Antibody variants against a bacterial Roadblock/LC7 domain-containing protein

Target, a Roadblock/LC7 domain-containing protein: MDANALIDRLFALSSQIRYVAVRAADGVTMRERAGIADASASESDRYEELLVNPTLLTLVRQRGDIDCGGMRYVLIRYGRFFQFVRPLRDGHVSVAIEADADVLALAGDLDALLDAPL

Starting Fv, numbered sequentially along each chain: VH: QVQLQQSGPRLVRPSQTLSLTCAISGDSIDTELIFWSWIRQSPSRGLEWLGRTFHIPKWFDDYAVSVKSRITVNPDTSRNQFTLQLNSVTPEDTALYYCARMSMEYLSVSVYFDYWGQGTLVTVSS VL: QSALTQPASVSGSPGQSITISCTGTSSDVLLINFVSWYQQHPDKAPKVLLYEVSKRPSGVSSRFSGSKSGNTASLTISGLQAEDQADYHCSSGFVFFDVVFGGGTKLTVL

Co-folded model of the target and the binder:
Amino acid sequence: MDANALIDRLFALSSQIRYVAVRAADGVTMRERAGIADASASESDRYEELLVNPTLLTLVRQRGDIDCGGMRYVLIRYGRFFQFVRPLRDGHVSVAIEADADVLALAGDLDALLDAPL
Amino acid sequence: QVQLQQSGPRLVRPSQTLSLTCAISGDSIDTELIFWSWIRQSPSRGLEWLGRTFHIPKWFDDYAVSVKSRITVNPDTSRNQFTLQLNSVTPEDTALYYCARMSMEYLSVSVYFDYWGQGTLVTVSS
Amino acid sequence: QSALTQPASVSGSPGQSITISCTGTSSDVLLINFVSWYQQHPDKAPKVLLYEVSKRPSGVSSRFSGSKSGNTASLTISGLQAEDQADYHCSSGFVFFDVVFGGGTKLTVL
């Protein structure tokens, strides 16, 4: 998988996407939209992608596998933005979205894109 | 090869501070997904995890609830080592103390201890 | 009382298989998904055998295997050898939770 090519495709879905991360077997690639001065610090992004998001996905997947038909994705409302987090075969994708976006519509577009062969 | 070498006094009086050092060779103390831990072992309690320090991307600490009010684990990046300080000790703190490297697998949230120090028997007695 | 319960002792003869259990309380089902196993010979530090229930680090013999069922994780040692005589500890933990250990199991090779 080419993480940078996937990130380019994800950013192209909407100008309201602030940040994209792709975590795969060979590492994590994180990118912010150019010109965002108040973006989260790179150190907090690593904490998020290496510790927080994998833990959240693991717990939700285990719960979903009981009787909820599994898990598709997790959508988080942080105070300043939304975070979309979705598993891949080996890893995950994480997308930060502006608070004023139509986040449910964008989540549907993200899920459809990530369902296609990568 | 990662090696953990412990040092520190083996006898501590009640109410004093137990202080141990763990020196790391073959690895860097600020390696991501590595959690530098202290564990103790006694006949009455078996193995007991005490706490950890880790760097992702700054230093964080986690301490076991049972000792949280008395414990400090400090990294020292310049010496590539970390310390345990346990305040206000009682004879119930008598144990064999280990430092250990706790690893988290990159694509998992499970953790395990893959390297251990040699152990230091600390006796708390007047 | 430990959150993980192990039998105090088990025994077996050379060449046999034995199984050591590690049982959480009913509220600890998620803990069982994060079980690791350690072997400890007298006067030595513990050594990891398995993590995440059944994963084996490089250099650990395939005679050691792990499984889970319900609220119980199990370590199985096949082809039992004299040097397998040791204490065995289960542990559970993940990054945001305290690490807990079982009480330990003494394995005697007859």

Nothing was measured experimentally; all structures and binding effects were computational predictions.

1. The first mutant carried VH F60Y in CDR-H2, where Phe60 rested against target Tyr47. Predicted affinity following the substitution turned out higher, and the mutant became the parent. Tyr60 kept the same partner. Its hydroxyl may have suited a partly exposed site while preserving aromatic packing, but no new contact explained the gain.

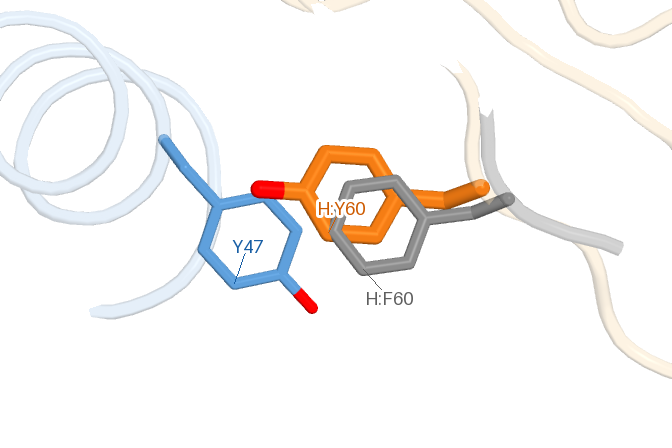
VH F60Y beside target Tyr47, with the old side chain gray, the new one orange and the target blue. Each close-up shows one of several predicted models, with close polar atoms joined by dashes; the discussion ignores those that don't recur across predictions.

2. VH Y106K replaced a CDR-H3 tyrosine that lay against target Arg23, Ala24 and Ala25 and hydrogen-bonded to the backbone of Ala24 and Gly27. The prediction was essentially no change in binding, and the parent was retained. Lys106 kept only an existing backbone hydrogen bond to target Arg23, suggesting that the ring contributed less than its contacts implied.

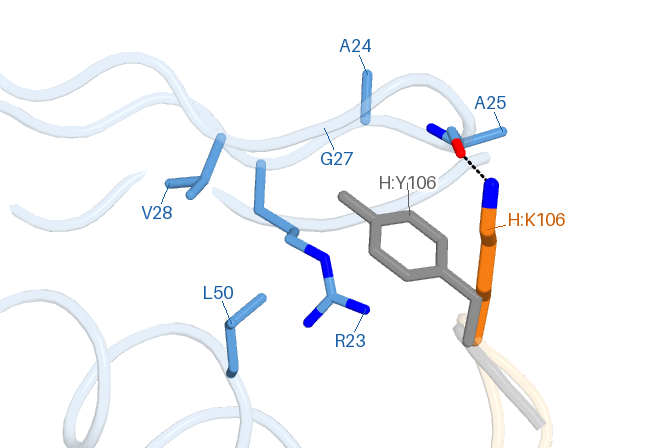
VH Y106K with target Arg23, Ala24, Ala25 and Gly27.

3. VL F96L altered CDR-L3, where Phe96 touched target Tyr47, Leu51, Val52 and Thr55. The computed outcome against the parent was a gain, and the substitution was carried forward. Leu96 contacted target Leu51 and Val52, while VH Phe35, Phe54 and Ile56 gained contacts with target Leu51, Tyr47 and Arg46, respectively. A smaller hydrophobic residue may have let VH settle closer to this helical surface.

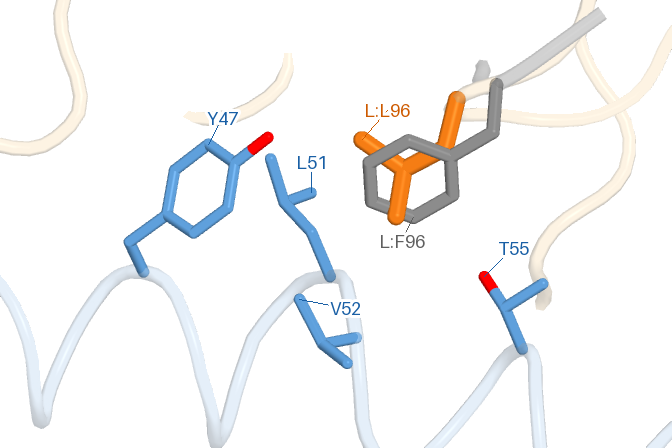
VL F96L with target Tyr47, Leu51, Val52 and Thr55.

4. VH Y60V exchanged the ring lying against target Tyr47 for a short, branched side chain. The change seemed to hurt predicted binding severely and was discarded. Val60 made no stable target contact, and VH Ile56 shifted from target Arg46 toward Tyr47. Valine probably lacked the reach and flat surface that both phenylalanine and tyrosine supplied.

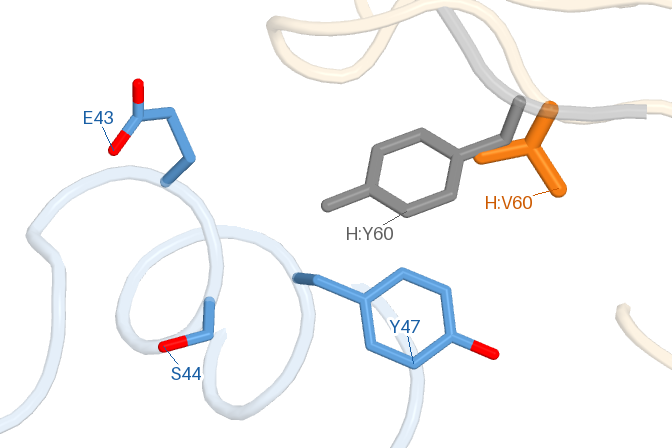
VH Y60V with target Glu43, Ser44 and Tyr47.

5. VH I56Y changed a CDR-H2 residue nestled among target Arg46, Leu50 and Leu51. Modelled affinity turned out far lower, so Ile56 stayed. The mutant could not be placed reliably on the target, leaving its contacts unknown. One plausible explanation was that the ring was too bulky for the space isoleucine occupied.

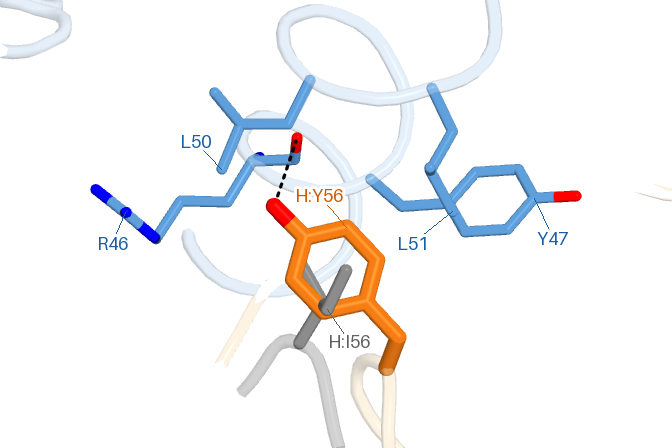
VH I56Y with target Arg46, Tyr47, Leu50 and Leu51.

6. VH F54P replaced a CDR-H2 ring that contacted target Tyr47 and Leu51. The prediction was a much worse binder, and the parent was kept. Pro54 had no lasting contact with the target. The loss of hydrophobic packing was a likely cause, although proline, which restricts the backbone and lacks an amide hydrogen, could also have distorted the loop.

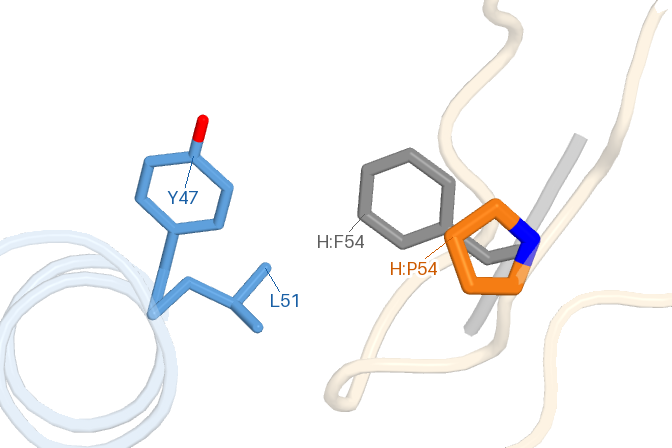
VH F54P with target Tyr47 and Leu51.

7. VH M104L and VH Y106V were combined in CDR-H3. Met104 had touched target Leu51, and Tyr106 the target stretch from Arg23 to Gly27. Relative to the parent, the predicted outcome was a wash, and neither was adopted. Leu104 only grazed Leu51, and Val106 touched target Ala25 without the tyrosine's hydrogen bonds. New contacts elsewhere, including VH Leu107 with target Arg23 and VL Leu96 with target Thr55, may have compensated. As with lysine, the ring at position 106 appeared dispensable.

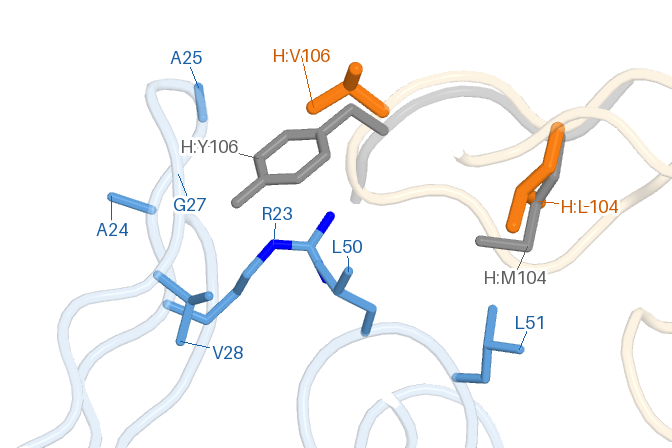
VH M104L and Y106V with target Arg23, Ala25, Gly27 and Leu51.

8. VH V111D introduced a negative charge at a CDR-H3 position that had no steady contact with the target. The change seemed to hurt computed binding and was not kept. Asp111 did not engage the target either, but VH Tyr106 lost its hydrogen bond to the backbone of target Ala24. Since that bond had proved expendable in other models, its loss more likely signalled a disturbed loop than caused the decline.

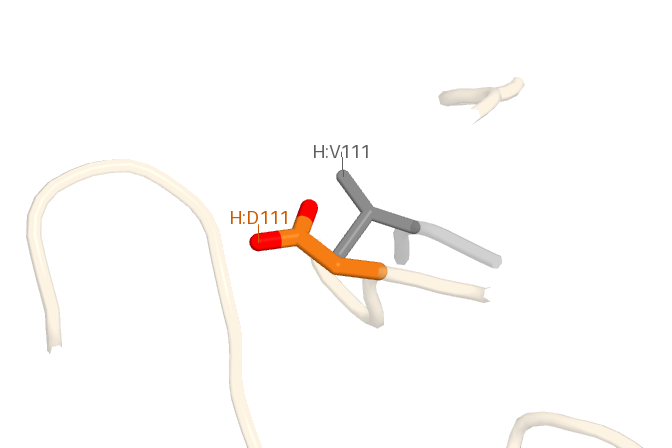
VH V111D, with no target residue near enough to be drawn.

9. VH I56F replaced the isoleucine that sat against target Arg46, Leu50 and Leu51. Predicted affinity turned out far lower, and the parent stood. Phe56 kept those partners and added target Tyr47, but VH Phe54 lost both Tyr47 and Leu51, and VH Leu107 lost target Asp90. The ring apparently made room for itself at a neighbour's expense. Such crowding would also fit the tyrosine result at this position.

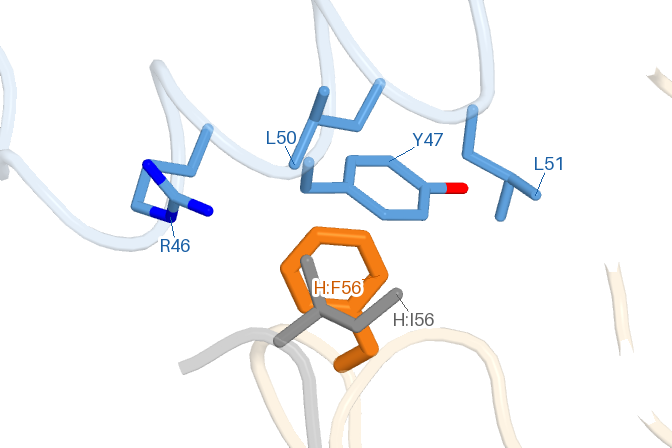
VH I56F with target Arg46, Tyr47, Leu50 and Leu51.

10. VH F35I in CDR-H1 was paired with VH Y60M, replacing rings that touched target Leu51 and Tyr47, respectively. The calculation gave a much worse binder, and both were dropped. No dependable model of the complex emerged. Losing the ring at position 60 was a plausible cause, given the valine result, but the share of each substitution could not be separated.

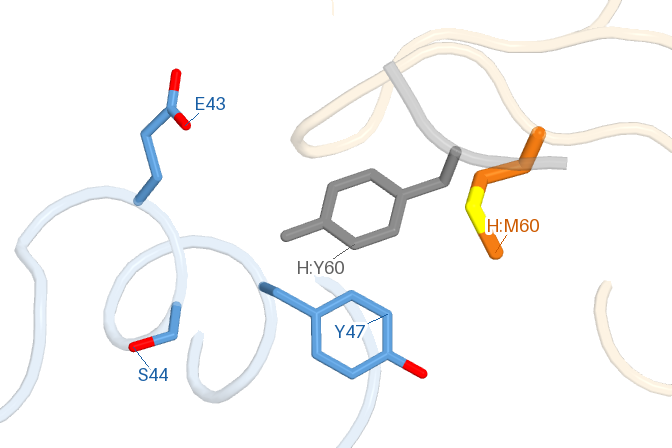
VH Y60M with target Glu43, Ser44 and Tyr47.

11. VH V111G accompanied VL L30T. Val111 had no stable target partner, whereas Leu30 in CDR-L1 leaned on target Gln62. Compared with the parent, the modelled outcome was a gain, and this mutant became the new parent. Thr30 hydrogen-bonded to Gln62 and touched target Leu59, while Gly111 remained out of contact. VH Glu32, Tyr106 and Leu107 picked up target Leu50, Val28 and Arg23, respectively, and VL Leu96 lost target Leu51. A hydroxyl may have suited the glutamine amide better than a hydrocarbon did, although glycine could also have helped by relaxing CDR-H3.

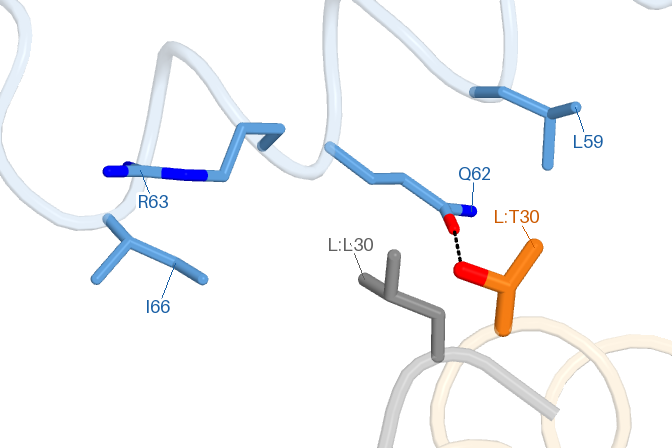
VL L30T with target Leu59, Gln62, Arg63 and Ile66.

12. VH G111V restored valine at that noncontacting position, while VL F94L replaced a CDR-L3 ring lying across target Thr55, Thr58 and Leu59. The pair seemed to help predicted binding and was carried forward. Leu94 retained Thr55 and Leu59, VL Leu96 regained target Leu51, and Val111 stayed clear of the target. Leucine may again have fitted the helix more comfortably than phenylalanine, but its effect was not isolated from the reversion.

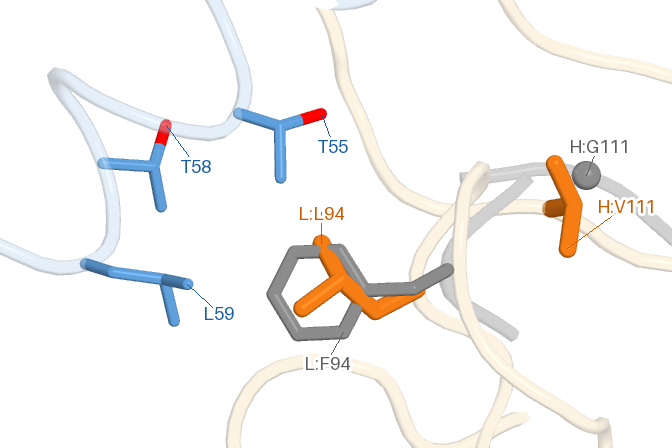
VL F94L and VH G111V with target Thr55, Thr58 and Leu59.

13. VH K58H altered a CDR-H2 lysine that only brushed target Glu43. Computed affinity turned out about the same, so Lys58 remained. His58 packed against Glu43, and VL Asn33 gained packing against target Gln62. The closer contact may simply have offset a weaker electrostatic attraction to the glutamate.

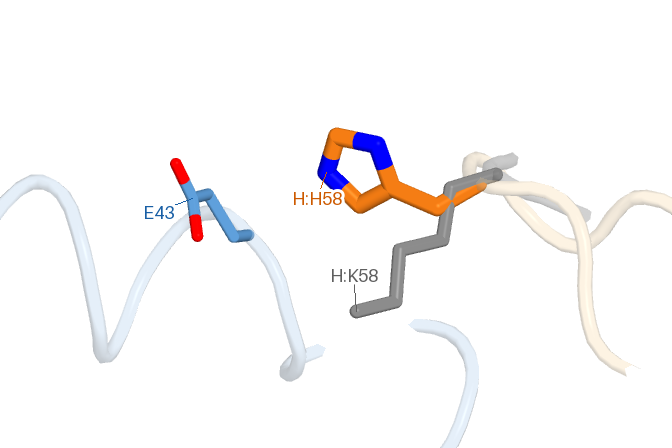
VH K58H with target Glu43.

14. VL L96N put a polar amide where leucine touched target Leu51, Val52 and Thr55. The prediction was a much worse binder, and Leu96 was retained. Asn96 hydrogen-bonded to Thr55 but lost the hydrophobic contacts, and VL Leu94 lost its own contact with Thr55. The new bond and some added packing elsewhere probably could not repay the loss of nonpolar cover over Leu51 and Val52.

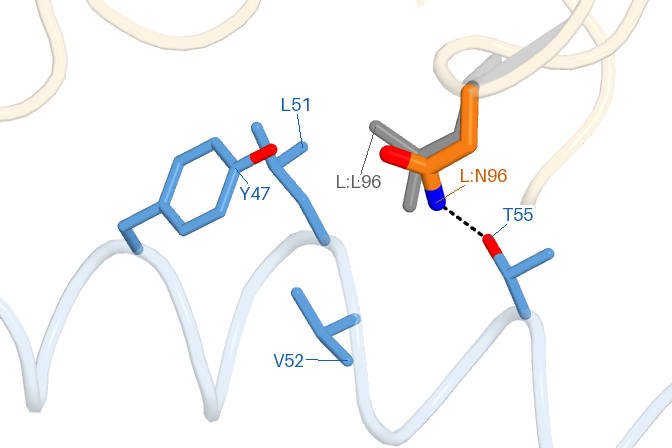
VL L96N with target Tyr47, Leu51, Val52 and Thr55.

The best design was mutant 12, which differed from the start by VH F60Y and VL L30T, F94L and F96L and was predicted to bind far better, with a confidently modelled interface.

Its sequence: VH: QVQLQQSGPRLVRPSQTLSLTCAISGDSIDTELIFWSWIRQSPSRGLEWLGRTFHIPKWYDDYAVSVKSRITVNPDTSRNQFTLQLNSVTPEDTALYYCARMSMEYLSVSVYFDYWGQGTLVTVSS VL: QSALTQPASVSGSPGQSITISCTGTSSDVTLINFVSWYQQHPDKAPKVLLYEVSKRPSGVSSRFSGSKSGNTASLTISGLQAEDQADYHCSSGLVLFDVVFGGGTKLTVL

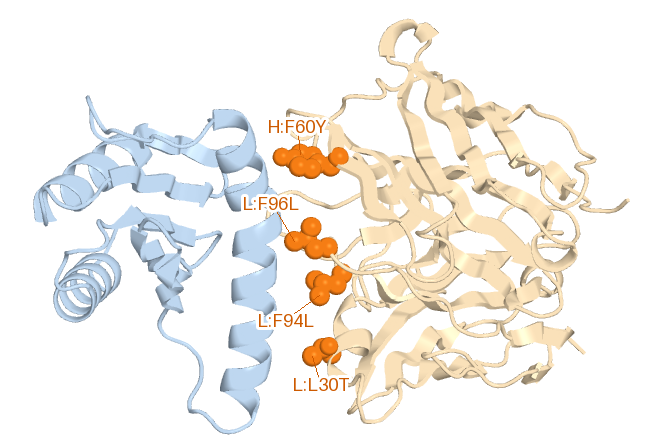
The whole final complex, with the target pale blue, the binder pale orange and the side chains that differ from the start as orange spheres.

Overall, the predictions favored close hydrophobic packing on the target's helical surface, especially Tyr47, Leu51, Val52, Thr55 and Leu59. In VH, that meant aromatic residues at 54 and 60, with tyrosine preferred at 60, and compact isoleucine at 56. VH Phe35 also covered Leu51 and VH Glu32 formed a salt bridge with target Arg46, though neither was tested alone. In VL, leucine was favored at 96, while Leu94 and Thr30 were supported only by paired substitutions, and the Thr30 contacts did not persist in the final model. VH 58, 104 and 106 tolerated the replacements tried. The predictions argued against rings at VH 56, proline at VH 54, valine at VH 60, aspartate at VH 111 and a polar amide at VL 96. Side chains that matched the available space and polarity generally fared better than those that merely touched more of the target.